The target is an antibiotic biosynthesis monooxygenase from Actinomycetota, and the binder is a nanobody.

Target sequence: MSKIAVLAKLTTVDGKRDDAVSAFAPMFDHVRANEAGTLVYALHKDQNDANVLWFYELYDGQDSLTAHSGSDTMKSLQLKGLLAGRPELTMLDPAAAKGLDF
Starting binder sequence: QVQLQESGGGLVQAGGSLRLSCAAAGRTIELLFAGWFRQAPGKEREFVGTMFLSGKKTYYADSVKGRFIISRDNAKNTVYLQMNSLKPEDTAVYYCAALFFDWDDYFLTLYWGQGTQVTVSS

Folding the sequences together gives this model.
Amino acid sequence: MSKIAVLAKLTTVDGKRDDAVSAFAPMFDHVRANEAGTLVYALHKDQNDANVLWFYELYDGQDSLTAHSGSDTMKSLQLKGLLAGRPELTMLDPAAAKGLDF
Amino acid sequence: QVQLQESGGGLVQAGGSLRLSCAAAGRTIELLFAGWFRQAPGKEREFVGTMFLSGKKTYYADSVKGRFIISRDNAKNTVYLQMNSLKPEDTAVYYCAALFFDWDDYFLTLYWGQGTQVTVSS
């Protein structure tokens, strides 16, 4: 079963980036506790654009990506007023890594 | 709320073809990915194929690769699954799923259809 990586760019409303990071905390709790198939779930603040966050995500297959995207926790995140537009998702095929199993 | 409705299922002989449709109703929102999943009796729901809009990439389960084709009509907000060279083991309830950006919640929501039965006779 092929692993799937995702790079997601989130653009926040001016001054709301730290609030957006905090709003994802329940999702990290859920992933840590329940999503064995979410192998990496990592949020990063862009150094050059104060309104930009980056997720790097790694899934053990499409079923795990779908379970993550469709979780009740994801649906209930309190992000209203924090994001300035839709996330930009880039699907990636794992090729080589140090620190990850692929 | 977005409602997904599958259509196009039915009974077909092995070697035949079917085309499934998944239409989104409720509002015109940005579709981030759409896919097809299936569930045979007594089995867990399994991935069939997905399409991501940002990269225009499609991914298929090995069991259907080369036989099934996902396509999209953006104007009709509809995703299709063309199923060729059907086998009895393709018999299942087929579900569409679509990940939409929900402007009311300002984040992503995954919606599922109710399913459509595909039966492939030998």
């Amino acid at each position: 079963m092929s692993k799937i990586a995702v790079l997601a760019k989130l653009t926040t409303v001016d001054g709301k980036r730290d609030d957006a990071v905090s709003a994802f905390a329940p999702m990290f709790d859920h992933v840590r506790a329940n999503e064995a198939g979410t192998l990496v779930y990592a949020l990063h603040k862009d150094q050059n654009d104060a309104n930009v966050l980056w997720f790097y995500e790694l899934y053990d297959g499409q079923d795990s990506l779908t379970a993550h995207s469709g979780s009740d926790t994801m649906k209930s995140l309190q992000l209203k007023g924090l994001l300035a537009g839709r996330p930009e998702l880039t699907m990636l095929d794992p090729a080589a890594a140090k620190g990850l199993d692929f | 709320q977005v409602q997904l409705q599958e259509s196009g299922g039915g009974l077909v002989q092995a070697g035949g073809s079917l085309r499934l449709s998944c239409a989104a109703a409720g509002r015109t929102i940005e579709l981030l990915f759409a896919g097809w999943f299936r569930q045979a009796p007594g089995k867990e729901r399994e991935f069939v194929g997905t399409m991501f809009l940002s990269g225009k990439k499609t991914y298929y389960a090995d069991s259907v690769k080369g036989r099934f084709i996902i396509s999209r009509d953006n104007a009709k907000n509809t995703v299709y699954l063309q199923m060729n060279s059907l086998k009895p083991e393709d018999t299942a309830v087929y579900y569409c799923a679509a990940l939409f950006f929900d402007w009311d919640d300002y984040f992503l929501t995954l919606y599922w259809g109710q399913g459509t039965q595909v039966t492939v006779s030998s």

Every structure and every change in binding described here was computed, and none has been confirmed by measurement.

The first design carried three mutations: Leu31→Ser in CDR1, Tyr59→Trp in CDR2 and Phe101→Tyr in CDR3. Leu31 had no steady contact with the target, Tyr59 sat at the edge of the target's Asp93, and Phe101 packed against Gly85, Arg86 and Pro87. This triple mutant was predicted to match the working design in binding, so the starting sequence stayed in place. Trp59 gained packing on Ser2 and Ile4, while Tyr101 gave up Gly85 and formed a hydrogen bond to the backbone of Pro87. These gains and losses may have roughly cancelled.

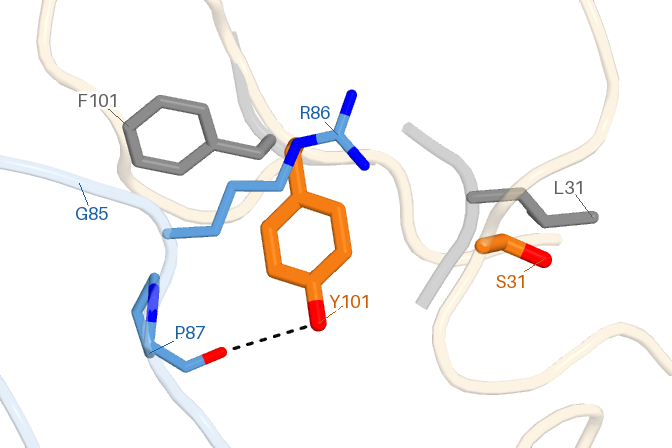
Phe101→Tyr and Leu31→Ser, with the old side chains gray, the new ones orange and the target's Gly85, Arg86 and Pro87 blue. Only one of the repeated predictions is pictured each time, with dashes for its possible hydrogen bonds; a bond that most other predictions lack is treated as absent in the text.

Next came Leu99→Phe, in CDR3. Leu99 packed on the target's Ser69. With Phe99 in the sequence, affinity was predicted to be much higher, and the mutation was carried forward. Phe99 packed on Ser69, Met74 and Leu89, and the whole binder shifted on the target, bringing Phe33 onto Leu89 and Phe52 onto Val6. The larger aromatic side chain probably filled a nonpolar pocket that leucine had left partly empty.

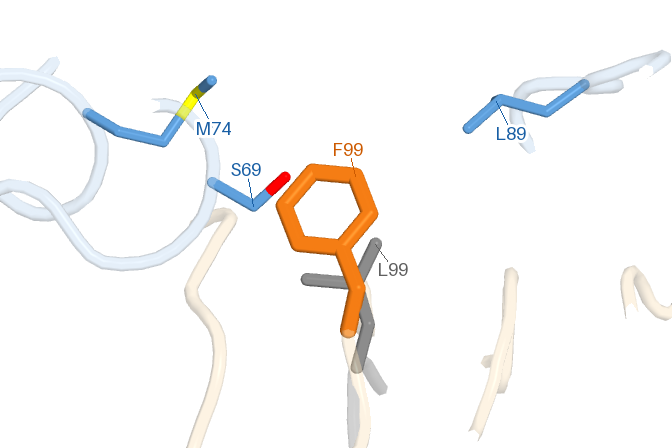
Leu99→Phe beside the target's Ser69, Met74 and Leu89.

The following design combined Phe33→Ser in CDR1 with Trp103→Leu and Tyr106→Lys in CDR3. In the working design Phe33 packed on Leu65 and Leu89, Trp103 on Gly85, and Tyr106 on Lys80. My read from the predictions was a large loss in affinity, and all three mutations were dropped. The model gave no dependable placement for this binder, so its new contacts can't be described. One possible factor is that Lys106 put a positive charge near the target's Lys80.

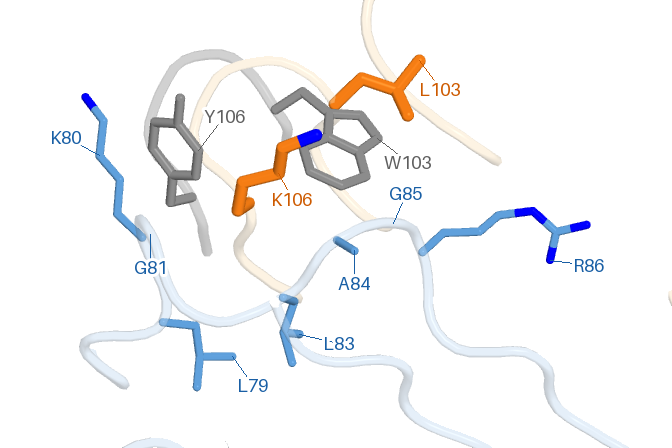
Tyr106→Lys and Trp103→Leu near the target's Lys80, Gly85 and neighboring residues.

Tyr59→His was then tested alone. By this point Tyr59 packed on the target's Met91 and hydrogen-bonded to its backbone. Against the working design, the histidine was predicted to leave a much poorer binder, and Tyr59 was kept. No reliable pose came out of the modelling. Histidine's smaller, more polar ring is likely a weaker partner for a methionine side chain.

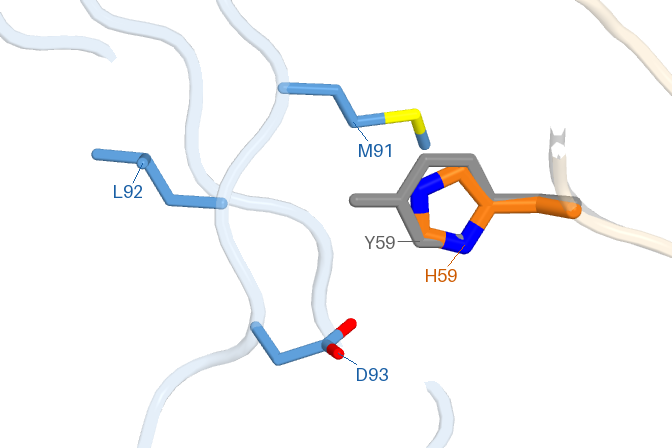
Tyr59→His, laid onto the earlier design's pose, near the target's Met91, Leu92 and Asp93.

Leu110→Pro changed a CDR3 residue that packed on Thr66 and Ser69 and paired backbone to backbone with Ser69. The proline design was predicted to bind far worse than the working design, and Leu110 stayed. Its pose could not be trusted either. Proline stiffens the chain and is poorly suited to backbone hydrogen bonding, which probably cost the pairing with Ser69.

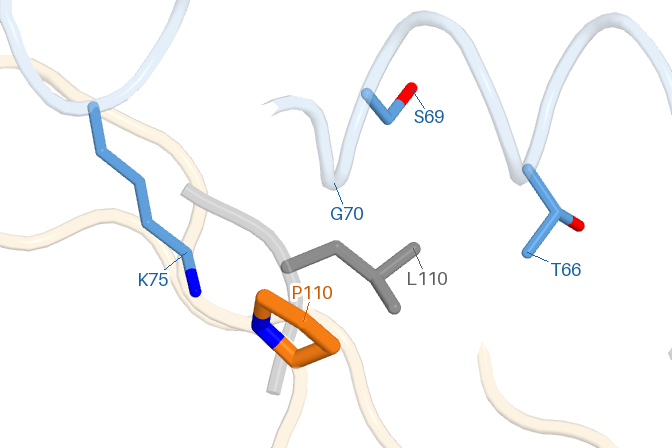
Leu110→Pro near the target's Thr66, Ser69, Gly70 and Lys75.

Another triple mutant held Phe52→Val and Leu53→Trp in CDR2 with Leu108→Asp in CDR3. Phe52 packed on a broad patch of Val6, Leu65, Leu89, Thr90 and Met91; Leu53 just reached Arg86; Leu108 packed on Met74 and Leu79 and paired with the backbone of Lys75. With these mutations in the sequence, affinity was predicted to be much lower, and none was kept. The interface was not modelled with confidence. Valine is much smaller than phenylalanine and may have left part of that patch uncovered, though the three changes can't be separated.

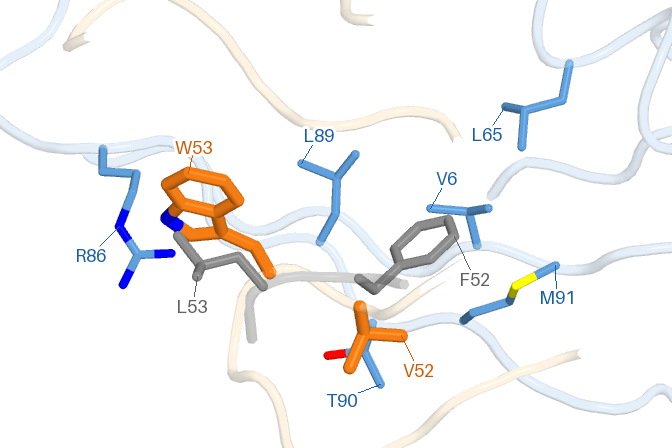
Phe52→Val and Leu53→Trp, laid onto the earlier pose, near the target's Val6, Leu65, Arg86, Leu89, Thr90 and Met91.

Leu53→Ile, Leu110→Phe and Tyr111→Arg were tested together. Leu53 still sat at the edge of Arg86, Leu110 held Thr66 and Ser69, and Tyr111 hydrogen-bonded to Lys75. My read from the predictions was a loss in affinity, and the working design was unchanged. Ile53 and Phe110 reproduced the old contacts, but Arg111 had no steady partner and Tyr59 lost its hydrogen bond to Met91. Arginine's positive charge probably suited the neighborhood of Lys75 poorly.

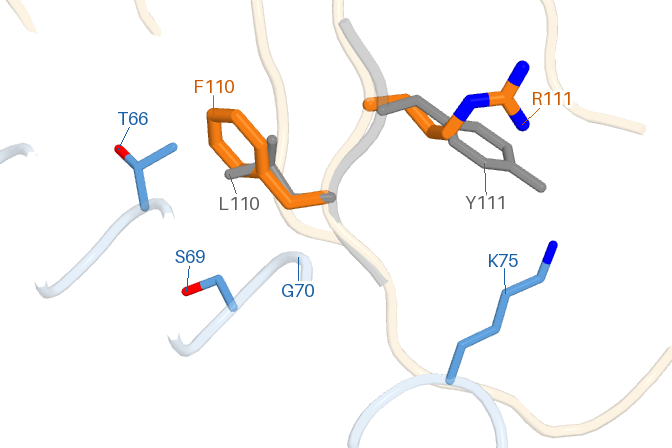
Leu110→Phe and Tyr111→Arg near the target's Thr66, Ser69, Gly70 and Lys75.

Phe99→Tyr returned to the pocket formed by Ser69, Met74 and Leu89, where Phe99 was packed. Against the working design, this mutation was predicted to leave a much poorer binder, so Phe99 stayed. The model did not settle on a credible pose. Tyrosine differs from phenylalanine by one hydroxyl, and that polar group was probably unwelcome beside Met74 and Leu89.

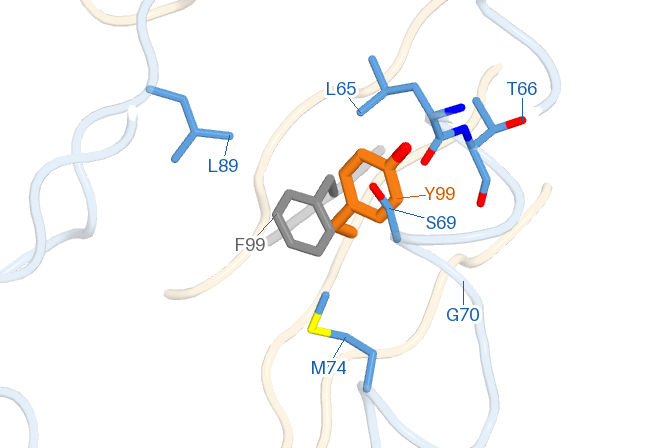
Phe99→Tyr, laid onto the earlier pose, near the target's Ser69, Met74, Leu89 and neighbors.

The next design joined Glu30→Ser and Phe33→Tyr in CDR1 with Phe107→Lys in CDR3. Glu30 packed on Arg86 and made a salt bridge to it, Phe33 packed on Leu65 and Leu89, and Phe107 packed on Lys75. This design was predicted to outperform the working design, and all three mutations were carried forward. Ser30 was left at the edge of Arg86, Tyr33 kept its packing and added both packing and a hydrogen bond to Ser69, and Lys107 hydrogen-bonded to the backbone of Lys75. The new polar contacts may have outweighed the lost salt bridge, but the mutations were never tested singly.

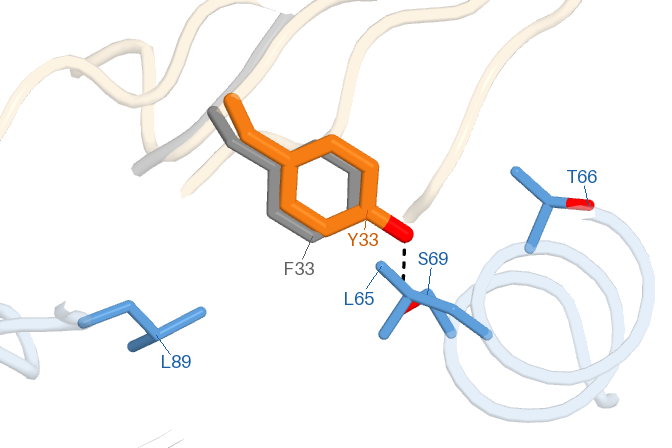
Phe33→Tyr near the target's Leu65, Thr66, Ser69 and Leu89.

Ser54→Asn was a single change in CDR2, where Ser54 lightly touched Leu89 and Thr90. With Asn54 in the sequence, affinity was predicted to be essentially unchanged, so Ser54 was retained. Asn54 formed a hydrogen bond to Thr90, while Phe37 in the framework lost its packing on Thr66. The longer polar side chain could reach Thr90, and the loss elsewhere may have offset that.

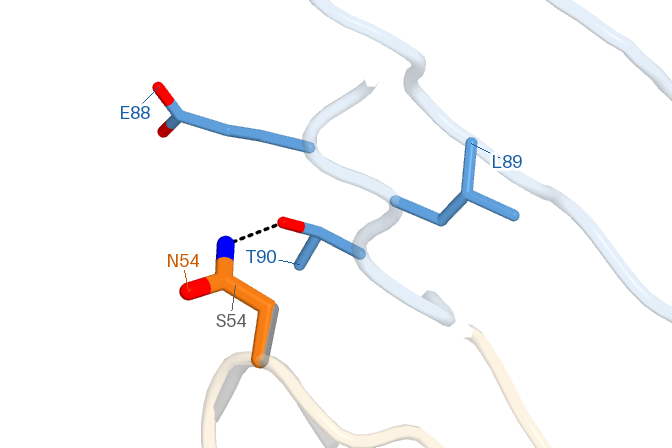
Ser54→Asn near the target's Glu88, Leu89 and Thr90.

Thr50→Arg and Leu53→Arg in CDR2 were combined with Tyr106→Phe in CDR3. Thr50 lay beside Gln62, Leu53 at the margin of Arg86, and Tyr106 against Leu79, Lys80 and Leu83. My read from the predictions was a large loss in affinity, and the working design stood. No contacts can be read from the uncertain pose. Arg53 would have put one positive charge close to another on Arg86, a plausible source of repulsion.

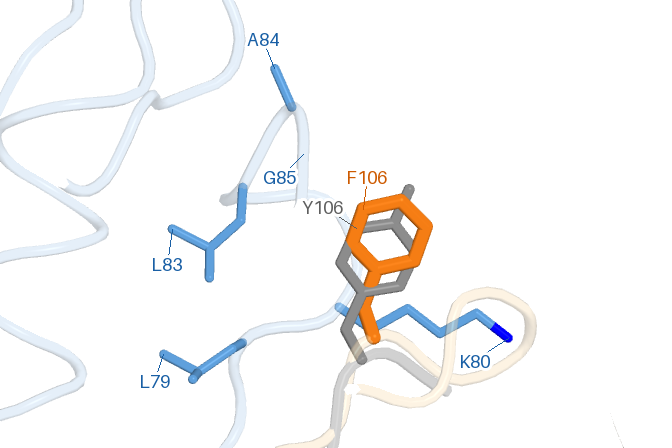
Tyr106→Phe near the target's Leu79, Lys80, Leu83, Ala84 and Gly85.

Tyr33→Ala, Tyr106→Arg and Leu110→Met came next. Tyr33 packed on Leu65, Ser69 and Leu89 and hydrogen-bonded to Ser69; Tyr106 packed on Leu79, Lys80 and Leu83; Leu110 packed on Thr66 and Ser69. Against the working design, the trio was predicted to leave a much poorer binder, and it was set aside. The modelled pose was not dependable. Ala33 has neither the ring nor the hydroxyl of tyrosine, which probably contributed, although the shares can't be divided.

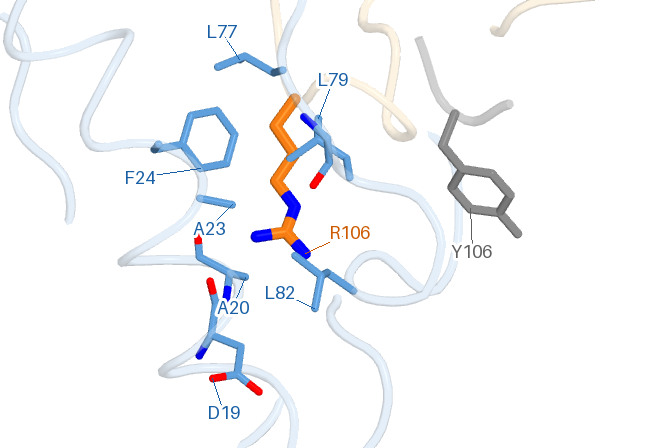
Tyr106→Arg, laid onto the earlier pose, near target residues including Phe24, Leu79 and Leu82.

Phe52→Ser, Phe99→Asn and Leu110→Glu altered three nonpolar positions at once. Phe52 covered Val6, Leu65, Leu89, Thr90 and Met91, Phe99 filled the Ser69, Met74 and Leu89 pocket, and Leu110 packed on Thr66 and Ser69. This design was predicted to bind far worse than the working design, and none of it was kept. The pose was again unreliable. Polar or charged side chains probably could not replace so much nonpolar packing.

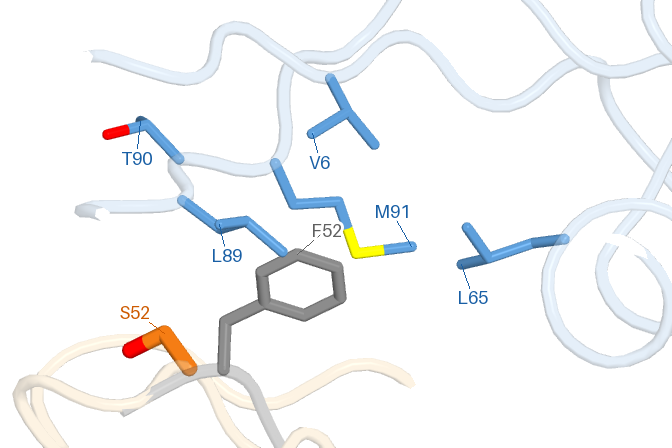
Phe52→Ser, laid onto the earlier pose, near the target's Val6, Leu65, Leu89, Thr90 and Met91.

Leu110→Phe was then tried by itself, with Leu110 still packed on Thr66 and Ser69. With Phe110 in the sequence, affinity was predicted to be lower, and leucine stayed. Phe110 kept both contacts and added Gly70, and Lys57 formed a salt bridge with Asp93. However, Phe37 lost Thr66 and Tyr59 lost its hydrogen bond to Met91. The bulkier ring may have disturbed its surroundings.

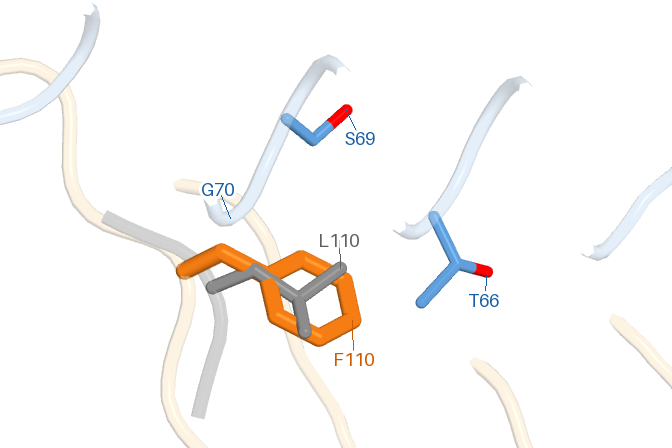
Leu110→Phe near the target's Thr66, Ser69 and Gly70.

Tyr59→Arg, Asp104→Asn and Leu110→Glu formed another set. Tyr59 packed on Met91 and Asp93 and hydrogen-bonded to the Met91 backbone, Asp104 used its own backbone to bond Lys80, and Leu110 packed on Thr66 and Ser69. My read from the predictions was a loss in affinity, with nothing carried forward. Arg59 reached Ser2, Ile4, Gln62 and Met91, and Asn104 kept its backbone bond. Glu110 moved from Thr66 to Gly70, and its charge was probably a poor substitute for leucine's nonpolar packing.

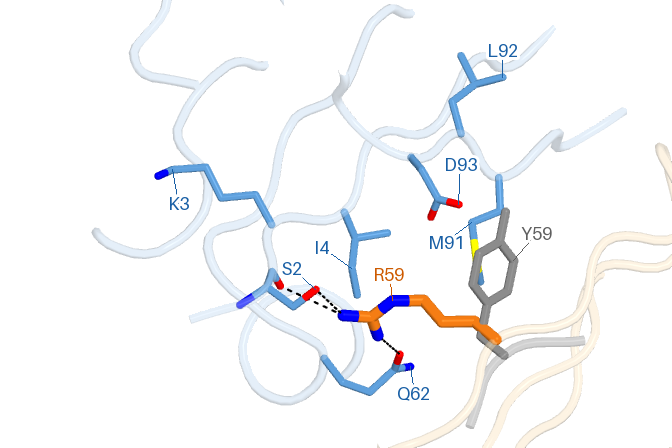
Tyr59→Arg near the target's Ser2, Ile4, Gln62, Met91, Asp93 and neighbors.

Ser30→Asp, Phe52→Ile and Phe101→Arg spanned all three CDRs. Ser30 sat at the fringe of Arg86, Phe52 covered its patch from Val6 to Met91, and Phe101 packed on Gly85, Arg86 and Pro87. Against the working design, these mutations were predicted to leave a much poorer binder, and they were dropped. No trustworthy pose emerged. Arg101 would have faced the like charge of Arg86, which may have contributed.

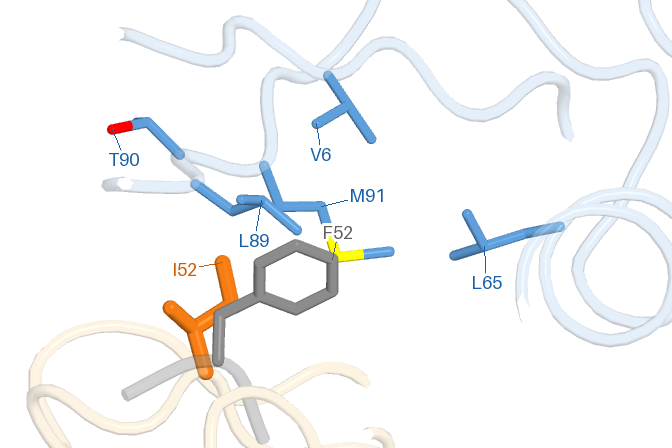
Phe52→Ile, laid onto the earlier pose, near the target's Val6, Leu65, Leu89, Thr90 and Met91.

Tyr106→Gln was a single change at the residue packed on Leu79, Lys80 and Leu83. The glutamine design was predicted to match the working design, so Tyr106 remained. Gln106 kept all three contacts and hydrogen-bonded to the backbones of Gly81, Leu82 and Leu83. Meanwhile, Tyr59 lost its bond to Met91 and Asp104 its backbone bond to Lys80. The uncharged polar side chain suited this loop, but the losses may have balanced the gain.

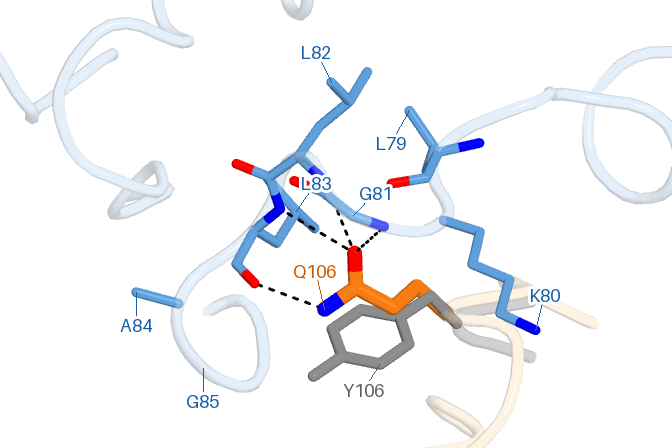
Tyr106→Gln near the target's loop from Leu79 to Gly85.

Ser54→Asn and Tyr106→Gln were then combined with Gly55→Asn. Ser54 lightly touched Leu89 and Thr90, Gly55 had no steady contact, and Tyr106 packed as before. With all three in the sequence, affinity was predicted to be higher, and they were carried forward. Asn54 packed on Glu88 and Leu89 and bonded Thr90, Asn55 packed on Thr90 and bonded the Met91 backbone, and Gln106 repeated its loop contacts. Lys57 also gained a salt bridge with Asp93. The added polar contacts probably helped; since Gly55→Asn was never tested alone, its own share is unknown.

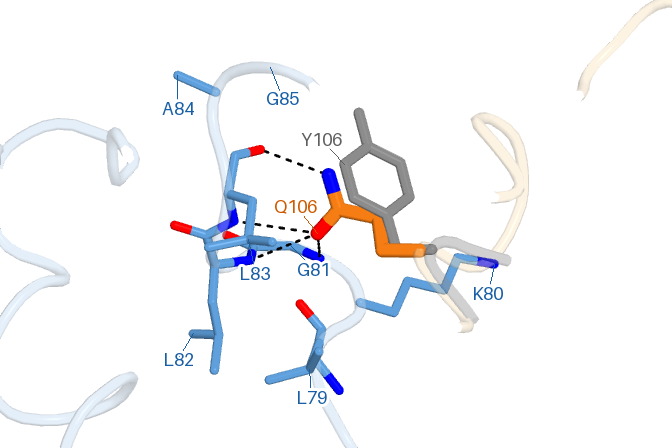
Tyr106→Gln, in the design with Ser54→Asn and Gly55→Asn, near the target's loop from Leu79 to Gly85.

Thr50→Arg, Phe52→Tyr and Tyr59→Gly all fell in or beside CDR2. Thr50 packed on Gln62 and Met91, Phe52 on its broad nonpolar patch, and Tyr59 on Ser2, Ile4 and Met91 with a hydrogen bond to Ser2. My read from the predictions was a loss in affinity, and the working design held. Arg50 reached Ile4, Met91 and Gln62, and Tyr52 kept most of its packing, but Gly59 touched nothing steadily. Removing the tyrosine side chain probably cost more than Arg50 returned.

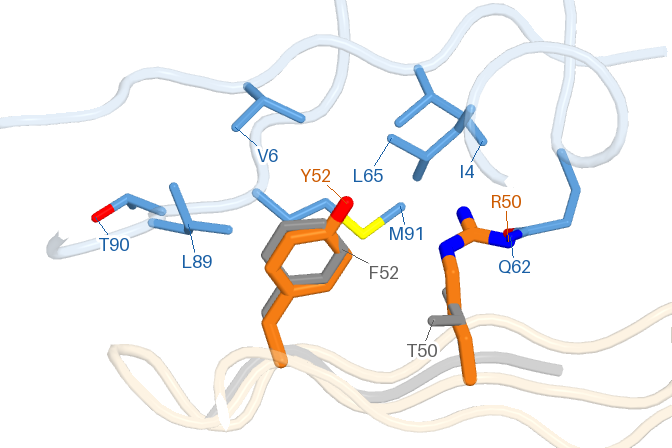
Phe52→Tyr and Thr50→Arg near the target's Ile4, Val6, Gln62, Leu65, Leu89, Thr90 and Met91.

The best design overall was therefore the one with Asn54, Asn55 and Gln106 added to Phe99, Ser30, Tyr33 and Lys107. It was predicted to bind far better than the starting sequence, with a confidently modelled interface.

Final binder sequence: QVQLQESGGGLVQAGGSLRLSCAAAGRTISLLYAGWFRQAPGKEREFVGTMFLNNKKTYYADSVKGRFIISRDNAKNTVYLQMNSLKPEDTAVYYCAAFFFDWDDQKLTLYWGQGTQVTVSS

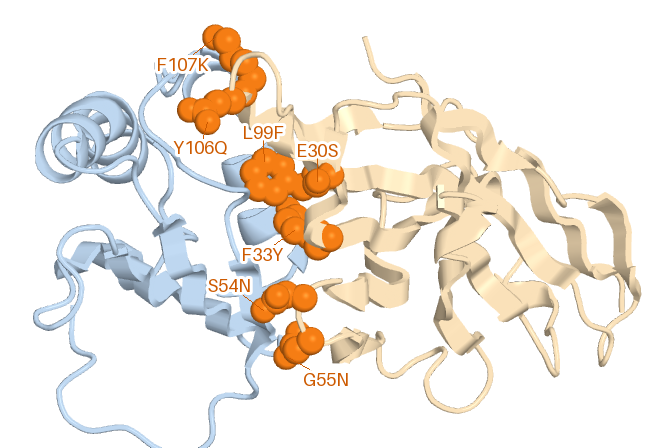
The whole final complex, with the target pale blue, the binder pale orange and the side chains that differ from the start as orange spheres.

The predictions favor a binder that sets aromatic side chains into this target's nonpolar surface and surrounds them with uncharged polar groups. Position 99 has the clearest evidence: phenylalanine was favored over leucine and tyrosine in single changes. Phe52 spans Val6, Leu65, Leu89, Thr90 and Met91, and every design that replaced it was predicted to be worse, though always alongside other mutations. Leucine is favored at 110, where phenylalanine and proline each lost on their own. At 59, an aromatic side chain that packs well is the safer choice; histidine lost alone, while arginine and glycine lost in company. Tyr33 appears useful for its ring and its bond to Ser69, but it arrived with two other changes.

Around the rim, Asn54, Asn55 and Gln106 offer hydrogen bonds to Thr90, Met91 and the loop from Gly81 to Leu83, with their benefit seen only in combination. Lys107 can bond the Lys75 backbone, so positive charge is not excluded everywhere. Still, it is best avoided near Arg86 and Lys80: arginine at 53 or 101, and lysine or arginine at 106, appeared only in designs predicted to be much worse, none of which isolated the charge.